The target is an antitoxin from Mycobacteriales, possibly a single domain of it: MNANELRTAESASIALTEVRDNIKAIIDEVVTTATEYTITRHGKPVAVILSYEEYESLVETLNILSDDEAMDAIEEAEAELNG

The starting design was a 77-residue minibinder: SLEDLTIRAVEAGLDFLDSLDDEEEEAVLIILALSSEGEEGPVMNAEFKGDASPEKVEKLMKELAEIQEEAEAEAAQ

The predicted pose of the binder on its target:
Amino acid sequence: MNANELRTAESASIALTEVRDNIKAIIDEVVTTATEYTITRHGKPVAVILSYEEYESLVETLNILSDDEAMDAIEEAEAELNG
Amino acid sequence: SLEDLTIRAVEAGLDFLDSLDDEEEEAVLIILALSSEGEEGPVMNAEFKGDASPEKVEKLMKELAEIQEEAEAEAAQ
């Protein structure tokens, strides 16, 4: 079982002009399927469009990894040992 | 409608990207986070990396703020 695959959004590249030409379909896909589009301009990635729910999941994951909970656990363990 | 407002928000982001000079383009990445439900309307967070000109950034932020106010007004209707 690959746990990191459970949270991976589907990812695709699309040219800016293609987004503009298909804007409603792109929006519908992003918000309903959690597809992440990398928007390119002249072949360069310039933006990412994704669902707000996926964005919040990524931000929440980063907050956990930035040690708010890890610092609390470490401080609690140290207090027990050094008492 | 909330769908029309979401389309406007994405169009504003695309127009911003089209306005970038070559130097700005290499240093900028925008994140367009769209609401999946539309309960509060098109919630779009734009995050920037790099140094797009302040004028272009301000224009986008004002347009997004107007769209957000319209979406909140429609939700309160």

The binder's first helix lay against the target's helical residues Leu16, Val19, Arg20, Ile23, Lys24 and Ile27. Its first strand paired with the target strand running from Val46 to Leu50, with target Arg41 and Lys44 near one end and Tyr52 and Tyr55 near the other. All structures and binding effects here were computed, not measured.

## Round 1

Carrying Leu32→Tyr + Ser36→Glu, the binder was predicted to bind more weakly than the starting design. Leu32 had packed against target Ile49 and made backbone hydrogen bonds with Val48 and Leu50. In a shifted pose, Tyr32 met target Tyr52 instead, and Glu36 lost serine's contact with target Val31. Disrupted strand pairing was a plausible cause.

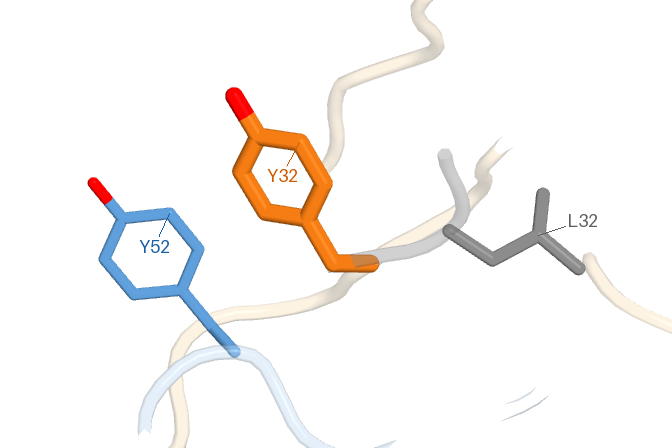
Leu32→Tyr near target Tyr52, with the old binder laid onto the new pose (old side chain gray, new orange, target residues blue). Dashes in these pictures mark polar contacts in a single prediction; the text counts only contacts that most of the models share.

## Round 2

Glu25→Gln was likely neutral for binding. Glutamine replaced a salt bridge to target Arg41 with hydrogen bonds to its side chain and backbone, which may have offset the lost charge. The starting design remained the current lead.

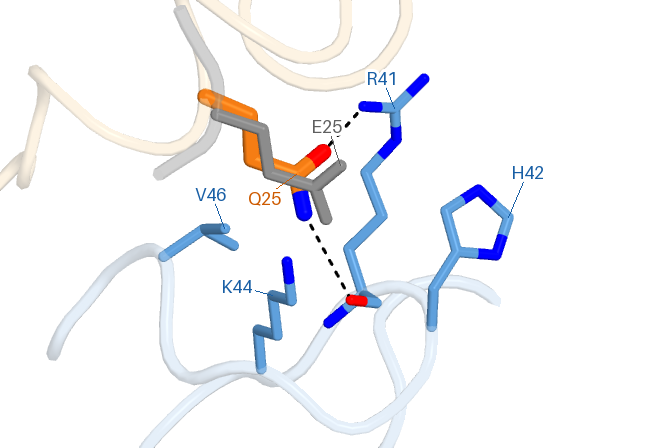
Glu25→Gln with target Arg41, His42, Lys44 and Val46.

## Round 3

The predicted effect of Ile30→Met was favorable, and it became the current lead. This strand position kept its backbone bonds to target Val46 and Val48 but lost contact with Ala47. Elsewhere, binder Glu25 gained a hydrogen bond to target His42, and binder Leu34 reached target Val31. Flexible methionine may have let the neighbors settle better.

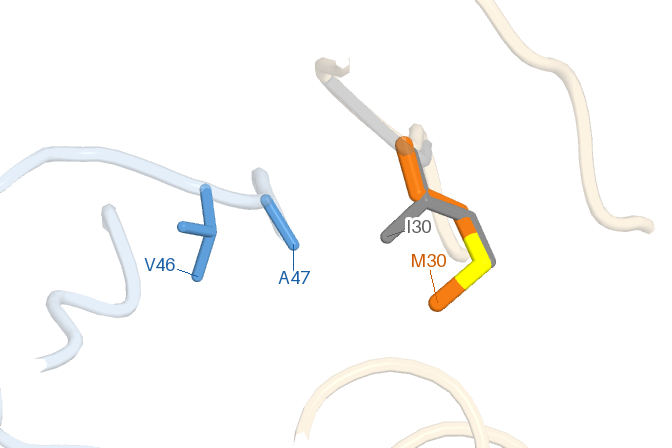
Ile30→Met with target Val46 and Ala47.

## Round 4

Ile7→Glu + Glu11→Arg + Leu29→His + Ser36→Ala brought a predicted affinity gain, and all were carried forward. On the helix, Glu7 kept target Ile23 and exchanged Ile27 for Lys24. Arg11 also kept Ile23, but sat near the like-charged target Arg20. His29 only grazed the target strand where leucine had packed, and loop position 36 stayed marginal. These contacts did not explain the gain.

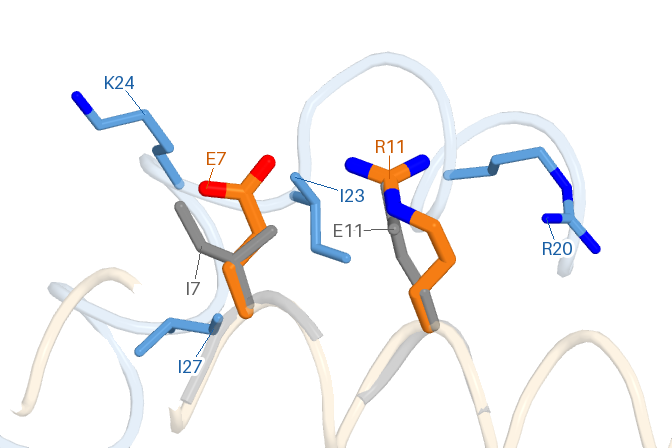
Ile7→Glu and Glu11→Arg with target Arg20, Ile23, Lys24 and Ile27.

## Round 5

With Glu7→Ile, predicted binding matched that of the current lead, which was retained. Isoleucine again touched target Ile27 in place of Lys24, while binder Glu3 formed a salt bridge with that lysine. Position 7 apparently accepted either chemistry, so Glu7 alone probably did not account for the previous gain.

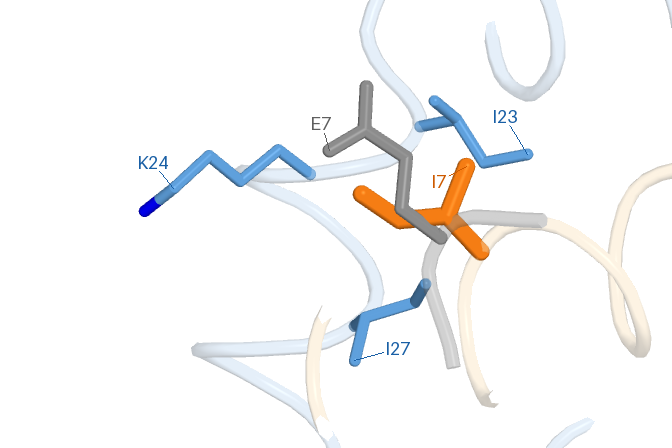
Glu7→Ile with target Ile23, Lys24 and Ile27.

## Round 6

Gly13→Ala + Ile31→Val was likely neutral for binding and was not kept. Helix position 13 had no steady target contact either way. On the strand, valine packed against target Tyr55 as isoleucine had, suggesting that the smaller branched side chain sufficed.

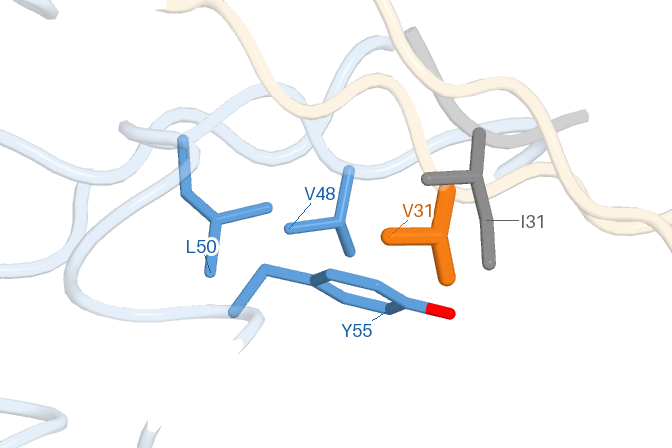
Ile31→Val with target Val48, Leu50 and Tyr55.

## Round 7

The computed effect of Leu14→Tyr was strongly unfavorable. Tyrosine touched the same target residues, Leu16, Val19 and Arg20, but binder Asp15 and Asp18 lost their salt bridges to Arg20. The bulky ring probably crowded this patch and disturbed the charge pairs beside it.

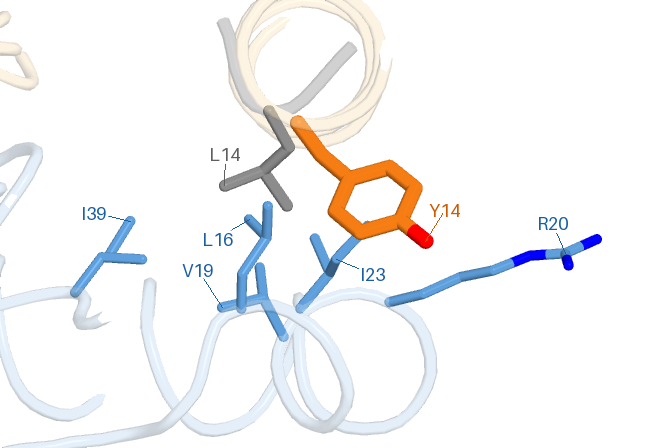
Leu14→Tyr with target Leu16, Val19, Arg20, Ile23 and Ile39.

## Round 8

Glu7→Ile + Met30→Val + Leu32→Phe + Ala36→Ser gave a predicted affinity loss. Ile7 added target Ile27, and Ser36 remained peripheral. Val30 kept the strand pairing but lost the Ala47 contact that methionine made in the current lead. Phe32 reached beyond target Ile49 to Ile39 and Ala47. Broader contact did not mean a better fit, although no single substitution could be blamed.

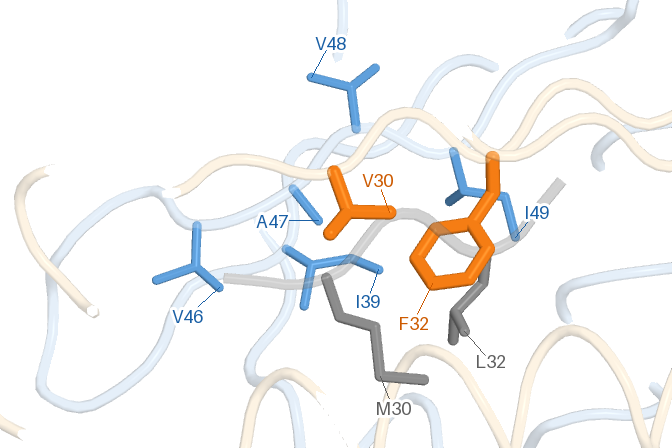
Leu32→Phe and Met30→Val with target Ile39, Val46, Ala47, Val48 and Ile49.

## Round 9

Carrying Met30→Phe, the binder formed a weaker predicted interaction than the current lead. The ring packed against target Ala47, but the backbone bond to Val46 disappeared, as did binder Glu25's contacts with target His42. A rigid ring may have pried open this end of the paired strands.

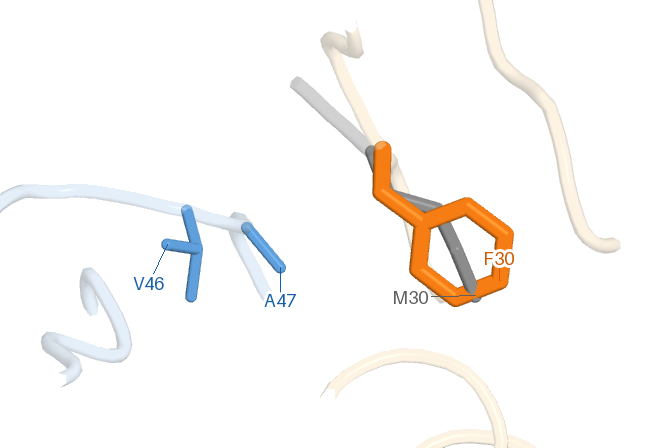
Met30→Phe with target Val46 and Ala47.

## Round 10

Leu17→Asn + Leu32→Asn + Ala36→Leu + Pro42→Lys was likely very detrimental to binding. No reliable pose emerged, so the new contacts were unknown. Previously, Leu17 had packed against target Leu16, Val46 and Ala47, Leu32 against Ile49, and Pro42 against Tyr52, while Ala36 had only brushed Val31. Putting polar amides into hydrophobic sites was a plausible cause.

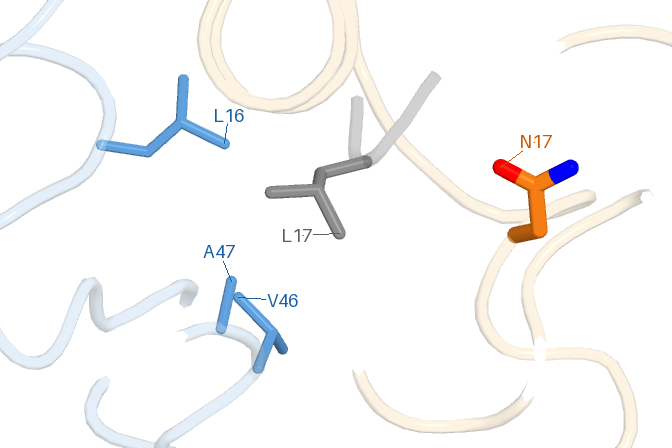
Leu17→Asn with target Leu16, Val46 and Ala47, the variant laid onto the earlier design's pose.

## Round 11

Leu32→Tyr, this time alone, had a strongly unfavorable predicted effect. Tyrosine kept the backbone bonds and the packing against target Ile49, and added Ile39, so the contacts offered little explanation. Together with rounds 1 and 8, the result suggested that an aromatic ring fitted poorly among these aliphatic target residues.

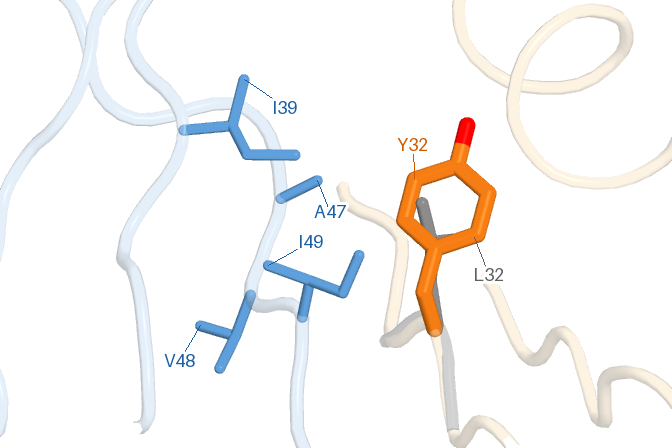
Leu32→Tyr with target Ile39, Ala47, Val48 and Ile49.

## Round 12

Leu14→Pro + Ala33→Arg + Leu34→Arg + Asn45→Gln produced a large predicted affinity loss. The pose was too uncertain to read. Leu14 had anchored the helix beside target Leu16, Ala33 and Asn45 had touched target Tyr52, and Leu34 had packed against target Ile27, Val30, Val31 and Ile49. Proline tends to break helices and burying arginine is costly, so either could have contributed.

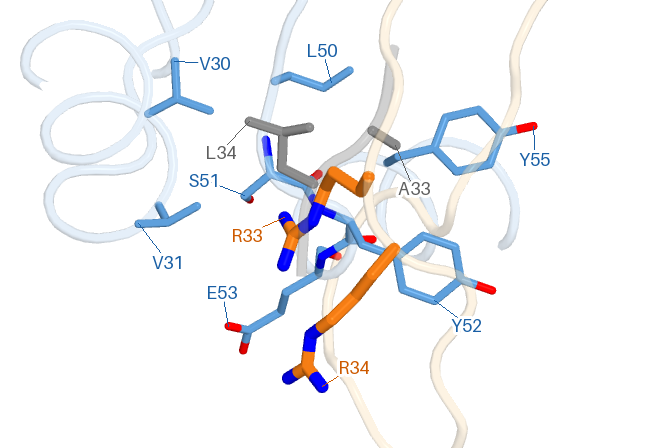
Leu34→Arg and Ala33→Arg with target Val30, Val31 and Leu50 to Glu53, plus Tyr55, the variant laid onto the earlier design's pose.

## Round 13

With Leu32→Ile + Leu34→Ala + Pro42→Tyr + Glu47→Asp, predicted binding was weaker than that of the current lead. Ile32 preserved leucine's contacts, whereas Ala34 kept its backbone bonds but lost all its hydrophobic packing. Tyr42 lost proline's contact with target Tyr52, and the shorter Asp47 lost the hydrogen bond to target Tyr55. Any of these losses could have mattered.

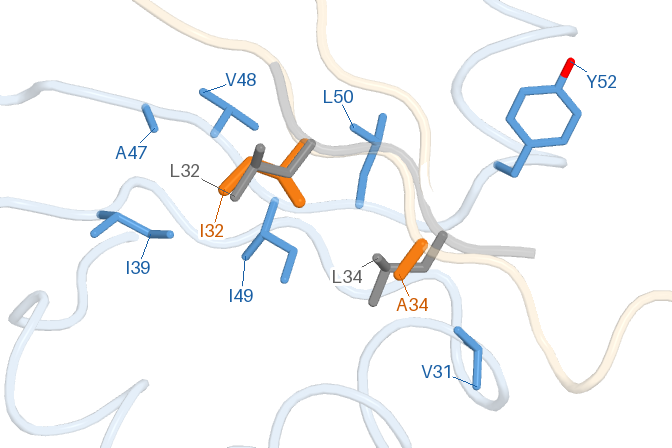
Leu34→Ala and Leu32→Ile with target Val31, Ile39, Ala47 to Leu50, and Tyr52.

## Round 14

Leu32→Ile + Asn45→His was likely beneficial for binding, and the pair entered the current lead. Ile32, whose branching suits a strand, retained the backbone pairing and the contact with target Ile49. On the second strand, His45 kept asparagine's contact with target Tyr52 and added packing and a hydrogen bond to Tyr55. That was an attractive explanation, but neither substitution was tried alone.

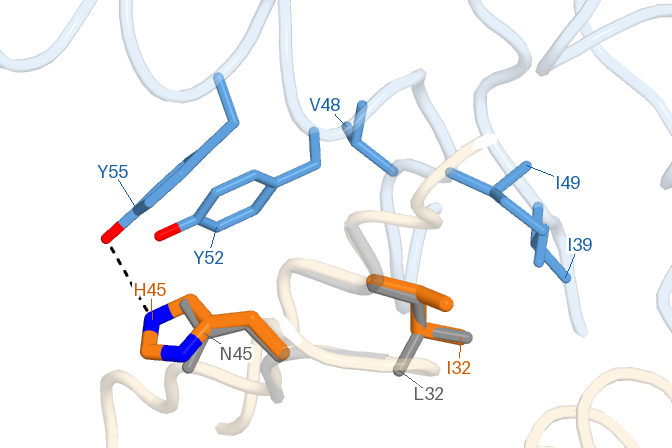
Leu32→Ile and Asn45→His with target Ile39, Val48, Ile49, Tyr52 and Tyr55.

## Round 15

The modelled effect of Leu14→Ile + Leu20→Ile + Ile31→Met + Ile32→Ala was strongly unfavorable. Ile14 kept leucine's partners, loop residue Ile20 kept its backbone bond to target Arg41, and Met31 added target Leu50 to Tyr55. Ala32, however, no longer reached target Ile49. That probably left a gap, though branching at helix position 14 might also have hurt.

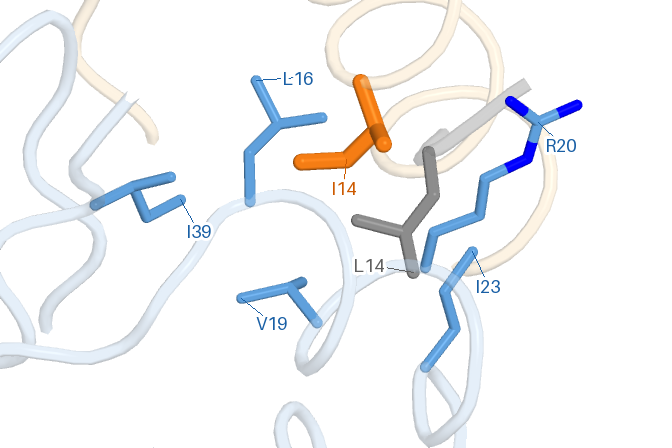
Leu14→Ile with target Leu16, Val19, Arg20, Ile23 and Ile39.

## Round 16

Leu14→Met + Met30→Gln + Ile31→Gln + Ala33→Ile gave a large predicted affinity loss. Met14 added target Ile39, but Gln30 lost the backbone bonds to target Val46 and Val48, Gln31 lost target Tyr55, and Ile33 traded target Tyr52 for Leu50. The loosened strand seemed the likeliest cause.

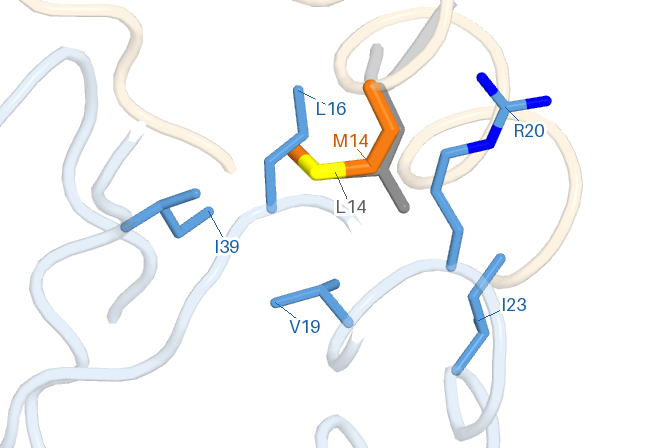
Leu14→Met with target Leu16, Val19, Arg20, Ile23 and Ile39.

## The final design

The best design came from round 14 and carried Ile7→Glu + Glu11→Arg + Leu29→His + Ile30→Met + Leu32→Ile + Ser36→Ala + Asn45→His. It was predicted to bind far better than the starting design, with a confidently modelled interface.

Its sequence was: SLEDLTERAVRAGLDFLDSLDDEEEEAVHMIIALSAEGEEGPVMHAEFKGDASPEKVEKLMKELAEIQEEAEAEAAQ

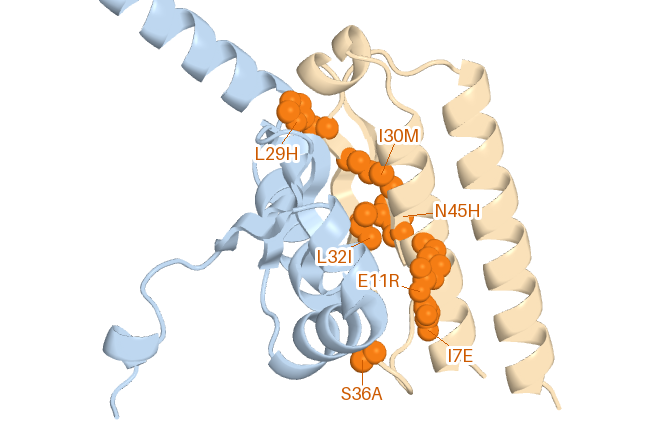
The final complex, with the target pale blue, the binder pale orange and side chains that differ from the start as orange spheres.

## What the target wants

The predictions favor a binder whose residues 30 to 34 pair with the target's strand. They prefer methionine at 30, isoleucine or valine at 31 against target Tyr55, isoleucine or leucine at 32 against target Ile49, and leucine at 34 toward target Ile27 and Val31. The best design also sets Ala33 and His45 against the target's tyrosines, with Glu47 hydrogen bonding to Tyr55.

On the helical side, they favor Leu14 and Leu17 around target Leu16, with Asp15 and Asp18 paired to the target's arginines. Position 7 tolerates glutamate or isoleucine, and position 25 glutamate or glutamine.

The clearest things to avoid are tyrosine at 14 or 32 and phenylalanine at 30. Less certainly, because they appeared only in combinations, the predictions also disfavor alanine at 32 or 34, polar replacements for the hydrophobic anchors, and proline within the helix.